User: The target is the HEPN AbiU2-like domain-containing protein from Gammaproteobacteria: MSQIDTLESFFSETIQKMERQFTSHEFFLKLLHSHQSEYVAALASYSDPMPFRKLHCALTECLKKLDGKSITVQQTNYPSRDIFGIASTTTLWRKK

The starting minibinder is: MSEQLKRLKELVEEKKRRLEEILENVENDEDDEETIRRLFRILFNFYDDDDDSSYSPPAPFSNRSDLLENLRRFLRFLDFIEDIIDRL

Modelled complex:
Amino acid sequence: MSQIDTLESFFSETIQKMERQFTSHEFFLKLLHSHQSEYVAALASYSDPMPFRKLHCALTECLKKLDGKSITVQQTNYPSRDIFGIASTTTLWRKK
Amino acid sequence: MSEQLKRLKELVEEKKRRLEEILENVENDEDDEETIRRLFRILFNFYDDDDDSSYSPPAPFSNRSDLLENLRRFLRFLDFIEDIIDRL
């Protein structure tokens, strides 16, 4: 099981901890704080000089797989701070 | 510490060092705000090259105080990552 698959296995429980509506950025922070060693292991698995970007793109694809199942897209290009604290845009999700 | 974790720690340390330099420049008014924003984007690869033009840039900082706050938050985030690495 890959490091990404391991993190994805925590998605269901992590969604349960989120508010009714949440951003992708809020979700990744919750995942990181709940599963610190697994997050860092996944990050370390990239030999790429931009491992944060690679990891978060992969996790975003995992979230998109749940669209229309346990969560649904509420809004795209929603203003939010990313996990680095930088003003950005993200997907706003709603729990089903 | 595994070889993968050593490489990640070195990467985090380098990013922290460069972020601290940027923070000092902003605090001392040594560079203009746009130059600092461009350096920050390069460091964290929101604009790492031209191979994905669909990549959305971060929203501009509204003022210098907001920029400083975000730089400090990112430094704290990297400190947190480094602490996790050190516990593994």
């Amino acid at each position: 099981m890959s490091q990404i698959d391991t993190l994805e296995s925590f998605f269901s429980e992590t969604i349960q901890k989120m508010e009714r509506q949440f951003t992708s950025h809020e979700f990744f922070l919750k995942l990181l704080h709940s599963h610190q060693s697994e997050y860092v292991a996944a990050l370390a698995s990239y030999s790429d000089p931009m491992p944060f970007r690679k990891l978060h793109c992969a996790l975003t694809e995992c979230l998109k797989k749940l669209d229309g199942k346990s969560i649904t897209v509420q809004q795209t290009n929603y203003p939010s701070r990313d996990i680095f604290g930088i003003a950005s845009t993200t997907t706003l999700w709603r729990k089903k | 510490m595994s070889e993968q974790l050593k490489r990640l720690k070195e990467l985090v340390e380098e990013k922290k060092r460069r972020l601290e330099e940027i923070l000092e420049n902003v605090e001392n008014d040594e560079d203009d705000e746009e130059t600092i924003r461009r350096l920050f984007r390069i460091l964290f690869n929101f604009y790492d090259d031209d191979d994905d033009s669909s990549y959305s840039p971060p929203a501009p900082f509204s003022n210098r105080s907001d920029l400083l706050e975000n730089l400090r938050r990112f430094l704290r985030f990297l400190d947190f990552i480094e602490d996790i690495i050190d516990r593994l």

Expert: Every structure and binding outcome here comes from prediction, and none is measured.

User: Does F80->H, in the binder's third helix, strengthen or weaken the complex?

Expert: It is predicted to weaken it, so the starting design remains the running best. Binder F80 rests against target L32, H33 and Q36, whereas histidine only grazes H33 and Q36. Binder A59 also loses target A87. A smaller, more polar ring probably covers this patch less well.

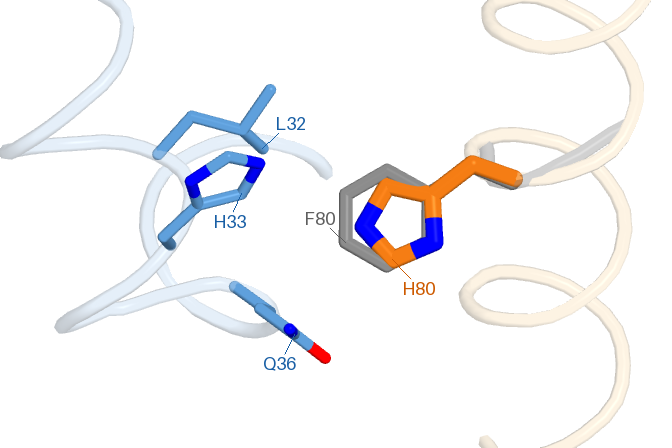
Binder edit F80->H beside target L32, H33 and Q36, with the old side chain gray, the new one orange and target residues blue. These views use one predicted model apiece and draw its polar contacts as dashes; a bond that most other predictions lack is treated as absent in the text.

User: Suppose I85->S is introduced further along that helix. What happens to binding?

Expert: It is expected to weaken, so I85 stays. Either side chain only brushes target V40, which explains little. The binder shifts, however: its N70 and R73 gain packing around target R81, G85 and I86, while its F77 and I81 lose target L32. Isoleucine may help seat the helix.

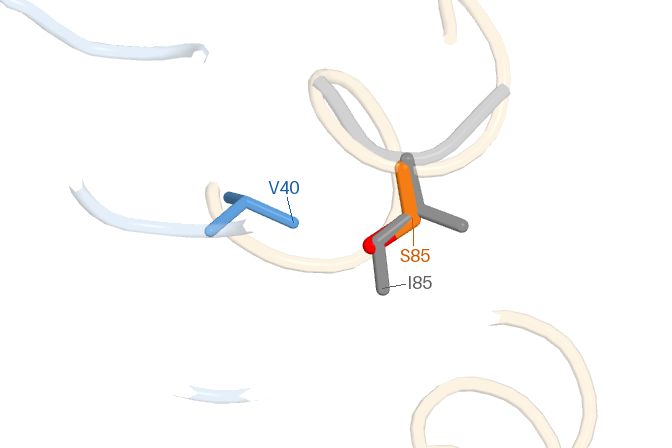
Binder edit I85->S beside target V40.

User: What is the expected outcome of L88->M, at the binder's C-terminus?

Expert: Improved binding is predicted, and M88 enters the running best. Methionine keeps leucine's contacts with target S37 and V40 and also reaches A41, although binder A59 loses target A87. The longer, flexible side chain may follow this helical surface more closely.

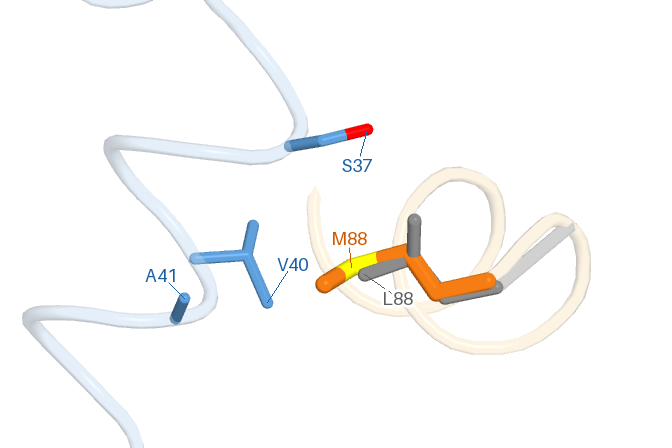
Binder edit L88->M with target S37, V40 and A41.

User: How does L8->F, in the binder's first helix, compare with the running best in affinity?

Expert: It matches it closely in the predictions, so L8 stays. Leucine lies against target L43 and A44, and phenylalanine adds V40 and P51. Binder F46 gains target P51 and F52, while binder L78 loses F52. The wider contact brings no evident benefit.

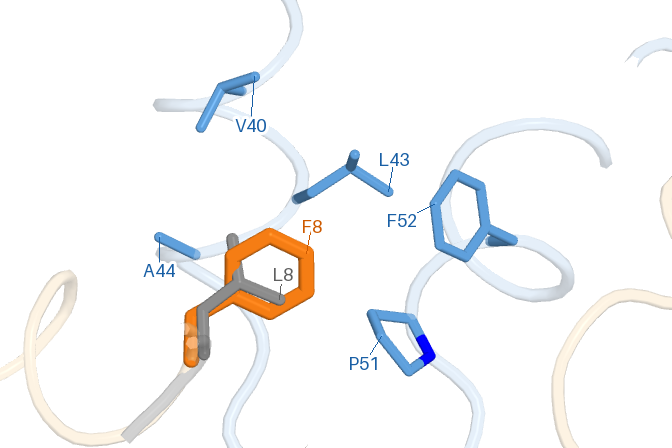
Binder edit L8->F among target V40, L43, A44, P51 and F52.

User: After F44->I, in its second helix, does the binder attach better?

Expert: No, it is modelled to attach about as before, and the edit is dropped. The binder's placement changes, but neither residue has a lasting contact with the target.

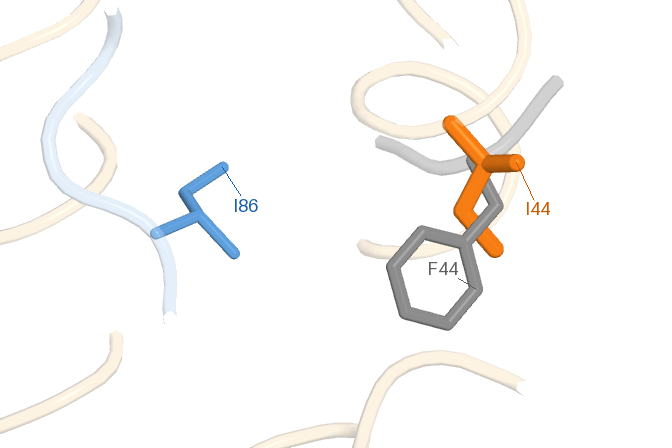
Binder edit F44->I, shown with target I86.

User: Does F44->L strengthen or weaken the complex?

Expert: It does neither in the predictions, so binder F44 stays. Leucine also makes no consistent target contact, and binder L78 loses target F52. In this design, position 44 seems indifferent among these hydrophobic side chains.

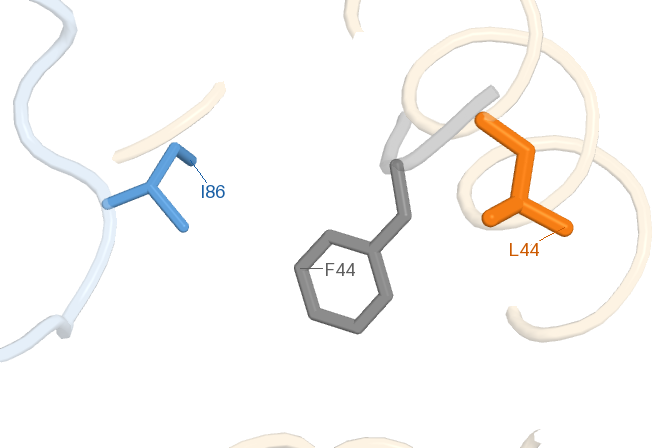
Binder edit F44->L, shown with target I86.

User: Suppose L8->W goes into the binder's first helix. What happens to binding?

Expert: It is predicted to weaken, and L8 is retained. Tryptophan keeps target L43 and A44, adds P51 and hydrogen-bonds to the backbone of target Y46. The binder moves, gaining contacts with target D48, M50 and P51. Meanwhile, binder L11 leaves target P51, binder I81 leaves target L32, and binder N70 loses its hydrogen bond to target R81. Since phenylalanine is tolerated, the still larger ring may gain its contacts by disturbing the overall fit.

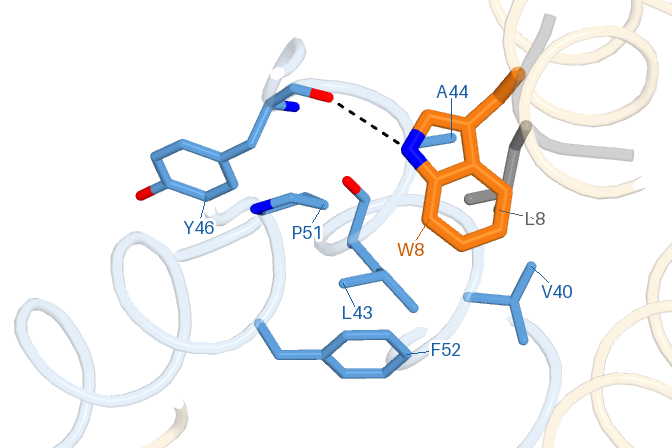
Binder edit L8->W among target V40, L43, A44, Y46, P51 and F52.

User: What outcome is expected from F74->E, in the binder's third helix?

Expert: Binding is computed to be about unchanged, so F74 stays. Glutamate lies against target F84 as phenylalanine does. Its methylene groups may supply enough contact, suggesting that a ring is optional here.

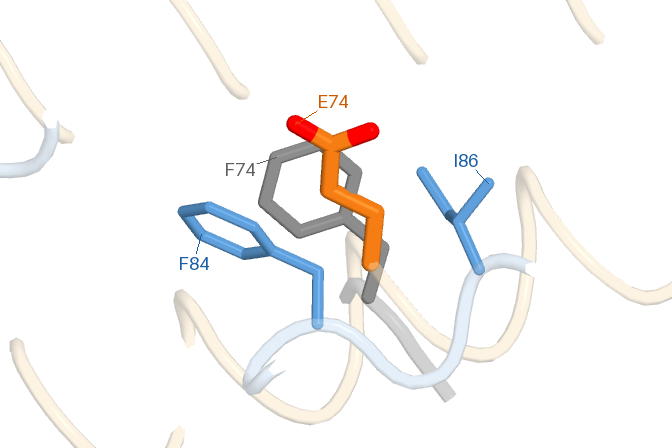
Binder edit F74->E with target F84 and I86.

User: How does Y47->F, in the loop after the binder's second helix, compare with the running best?

Expert: Its predicted affinity is much the same, and Y47 stays. Without the hydroxyl, the ring keeps target F84 and adds F52, which binder F46 also gains and binder L78 loses. Target R81 loses both a hydrogen bond with binder N70 and the nearby like charge of binder R73. These changes may offset one another.

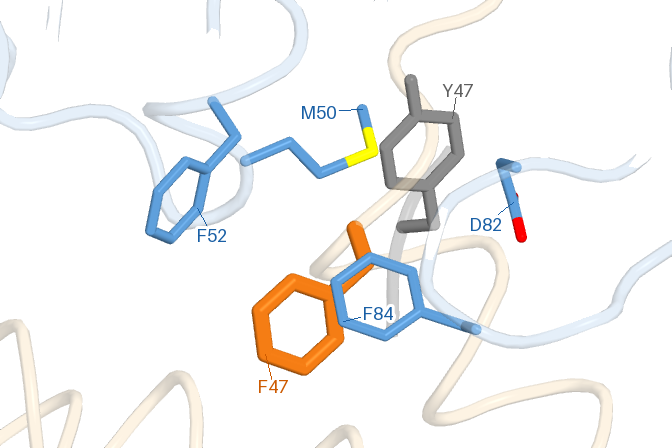
Binder edit Y47->F with target M50, F52, D82 and F84.

User: Does the binder attach better after F74->L, in its third helix?

Expert: No, predicted attachment is about as before, so the running best stands. Leucine preserves the contact with target F84, and binder F46 picks up target F52. Aromatic, acidic and aliphatic side chains all appear acceptable at binder position 74.

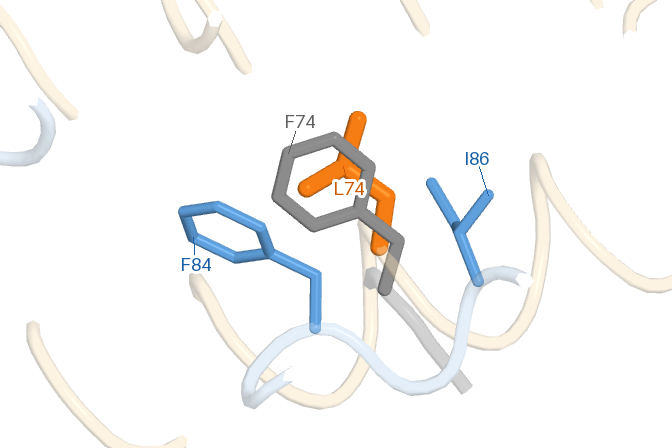
Binder edit F74->L with target F84 and I86.

User: Does K15->R, in the binder's first helix, strengthen or weaken the complex?

Expert: Neither, by prediction, so K15 stays. Both side chains are long and positive, and both merely skim target P49. Arginine finds no new partner.

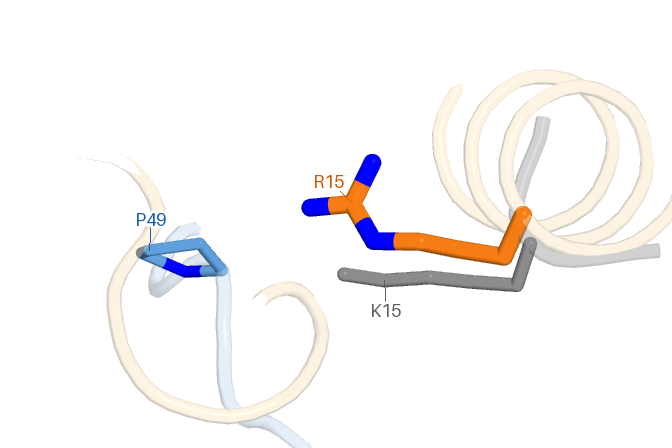
Binder edit K15->R beside target P49.

User: Suppose one step introduces Q4->E/L8->R/F44->W/Y55->F, across the binder's first two helices and long loop. What happens?

Expert: Binding is predicted to weaken greatly, and all four edits are discarded. Beforehand, binder Q4 meets target A44, binder L8 meets target L43 and A44, binder Y55 grazes target R53, and binder F44 has no stable partner. Afterward, the binder cannot be placed reliably, so its contacts are unknown. Putting charges against a nonpolar patch is a plausible cause, but this step isolates no single edit.

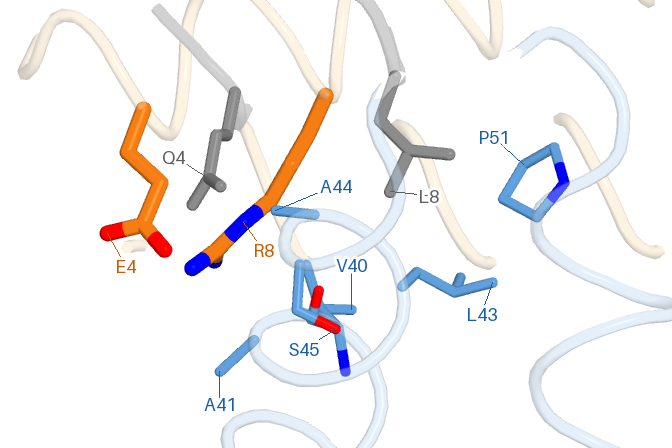
Binder edits L8->R/Q4->E with target V40, A41, L43, A44, S45 and P51.

User: What is the expected outcome of D49->V, in the binder's long loop?

Expert: Essentially unchanged binding is expected, and D49 stays. Aspartate has no regular target partner, whereas valine reaches target F84 as the binder shifts. That added hydrophobic contact yields no apparent gain.

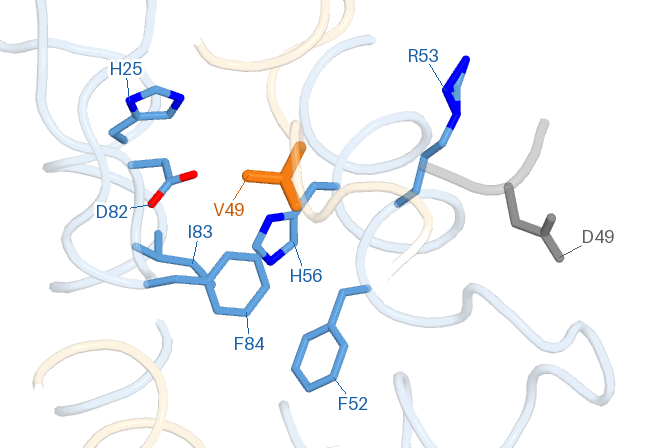
Binder edit D49->V, with the old binder overlaid on the new pose, near target H25, F52, R53, H56, D82, I83 and F84.

User: How does Y55->R, in the same loop, compare with the running best?

Expert: It is a close match in modelled affinity and is not kept. Tyrosine lightly touches target R53, while arginine holds no persistent contact. The binder repositions and its D49 hydrogen-bonds to target T90, but its N70 and L78 lose their links to target R81 and F52, respectively.

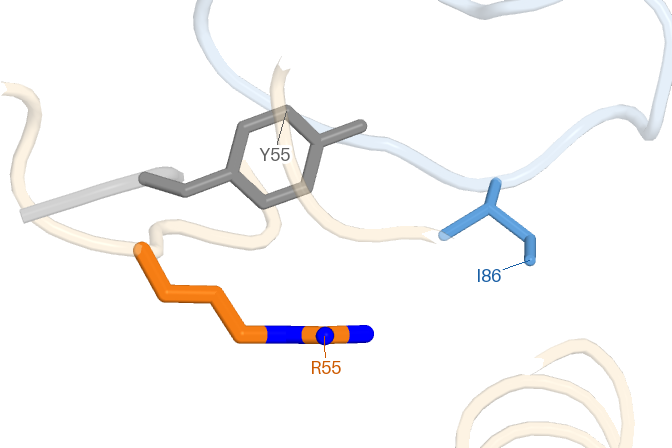
Binder edit Y55->R, with the old binder overlaid on the new pose, shown with target I86.

User: After Y55->V, does the binder attach better?

Expert: No, about as before in the predictions, so Y55 stays. Valine gives up the faint contact with target R53, and binder F46 gains target F52. The tyrosine seems to contribute little in this design.

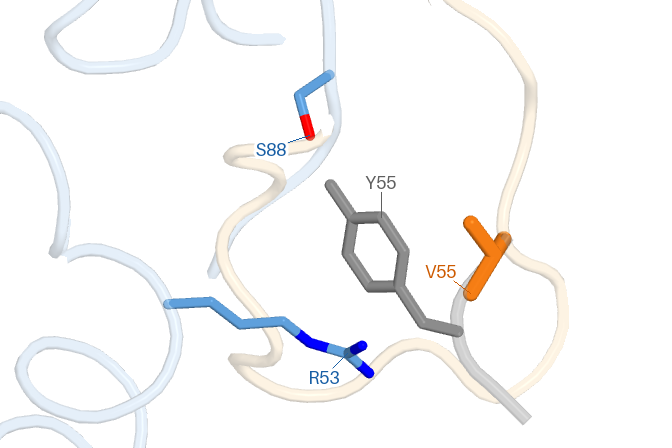
Binder edit Y55->V with target R53 and S88.

User: Does Y55->F alone strengthen or weaken the complex?

Expert: It is computed to do neither and is not carried forward. Phenylalanine settles against target F52, R53 and F84, much more contact than tyrosine makes, so the contacts do not explain the tie. The result does suggest that this edit alone cannot account for the earlier combined step's large loss.

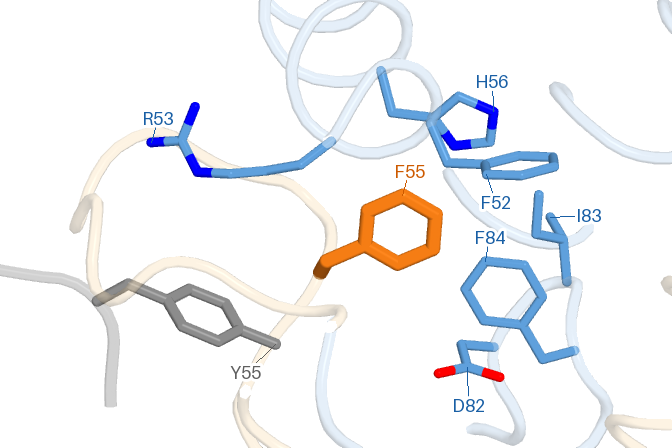
Binder edit Y55->F, with the old binder overlaid on the new pose, near target F52, R53, H56, D82, I83 and F84.

User: Suppose F80->W is introduced into the binder's third helix. What happens to binding?

Expert: It is predicted to improve, and W80 joins M88 in the running best. Tryptophan keeps target L32, H33 and Q36 and extends to Y39. As the binder shifts, its F46 gains target F52 and its Y47 gains target D82, while its F77 loses target L32 and I83 and its L78 loses target F52. With histidine below phenylalanine and tryptophan above it, this patch appears to favor a broad, largely nonpolar ring.

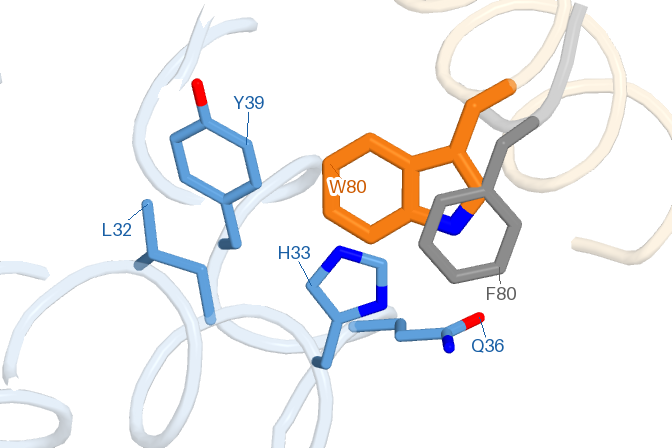
Binder edit F80->W with target L32, H33, Q36 and Y39.

User: What is the expected outcome of F46->E/Y47->H/D49->Q/N70->L, spanning the binder's second helix, long loop and third helix?

Expert: Diminished binding is predicted, so none is kept. Binder E46 retains phenylalanine's contacts with target F52 and F84, adds M50 and hydrogen-bonds to the backbone of F52 and R53. Binder H47 keeps target D82 and trades F84 for I86, but lacks tyrosine's hydrogen bonds with D82 and R53. Binder Q49 touches target R53 and C57, replacing the salt bridge that D49 makes to R53 in the running best. Binder L70 meets target I86, as asparagine does.

Elsewhere, binder F77 and L78 regain target I83 and F52, and binder R73 loses its packing against target R81 and G85. Lost polar bonds or a charge among aromatic rings could be responsible, but the edits cannot be separated.

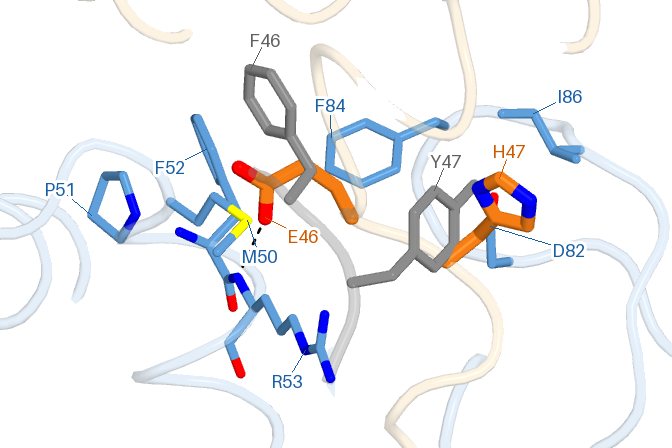
Binder edits F46->E/Y47->H with target M50, P51, F52, R53, D82, F84 and I86.

User: How does F44->Y/N45->W/D49->G/L68->I, across those same binder segments, compare with the running best?

Expert: It outperforms it in predicted affinity, and all four edits are kept. Binder F44 by now lies against target R53; tyrosine keeps that contact, hydrogen-bonds to R53 and adds M50. Binder W45 covers target P49 as well as the M50 that asparagine touches. Binder G49 gives up the salt bridge to target R53, and binder position 68 has no stable target contact before or after. The aromatic pair plausibly helps by covering this stretch of the target, though no edit can be credited individually.

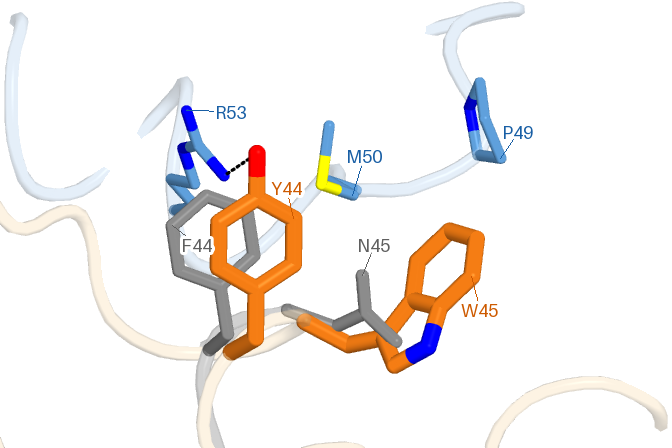
Binder edits N45->W/F44->Y with target P49, M50 and R53.

User: Which design is best overall, and what does this target want from a binder?

Expert: The best carries F44->Y/N45->W/D49->G/L68->I/F80->W/L88->M and is predicted to bind far better than the start, with a confidently modelled interface: MSEQLKRLKELVEEKKRRLEEILENVENDEDDEETIRRLFRILYWFYDGDDDSSYSPPAPFSNRSDLIENLRRFLRFLDWIEDIIDRM

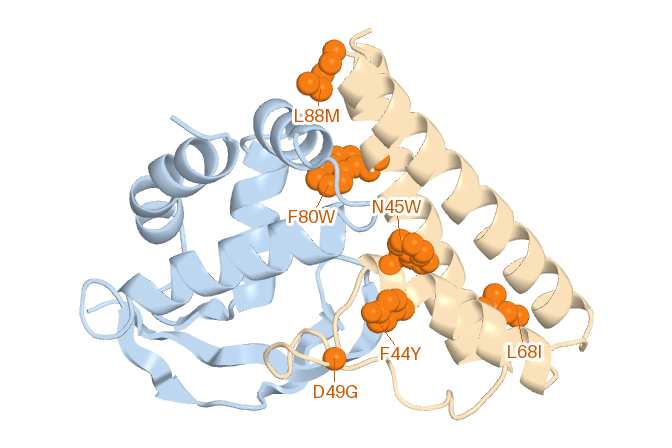
The whole final complex, with the target pale blue, the binder pale orange and side chains that differ from the start as orange spheres.

The predictions favor a large aromatic at binder position 80, against target L32, H33, Q36 and Y39, and a flexible methionine at binder position 88, by target S37 and V40. Single edits support both. Nearby, binder F77 and I81 cover target Y39 and F52, binder I84 meets target Q36 and V40, and binder R87 hydrogen-bonds to Q36, though these positions are never varied.

Around target P49, M50, F52, R53, D82 and F84, the predictions favor the binder's aromatic run of Y44, W45, F46 and Y47, on evidence mostly from grouped edits. Polar links accompany it: binder Y44 and D48 to target R53, binder Y47 to target D82, and binder N70 to target R81. Against target L43 and A44, binder position 8 suits leucine or phenylalanine. Binder positions 15, 55 and 74 tolerate the single edits tried, without benefit.

In the binder, the predictions argue against histidine at 80, serine at 85 and tryptophan at 8. They also disfavor the combinations that put charges at 4 and 8 or at 46, all of which face largely nonpolar target surface.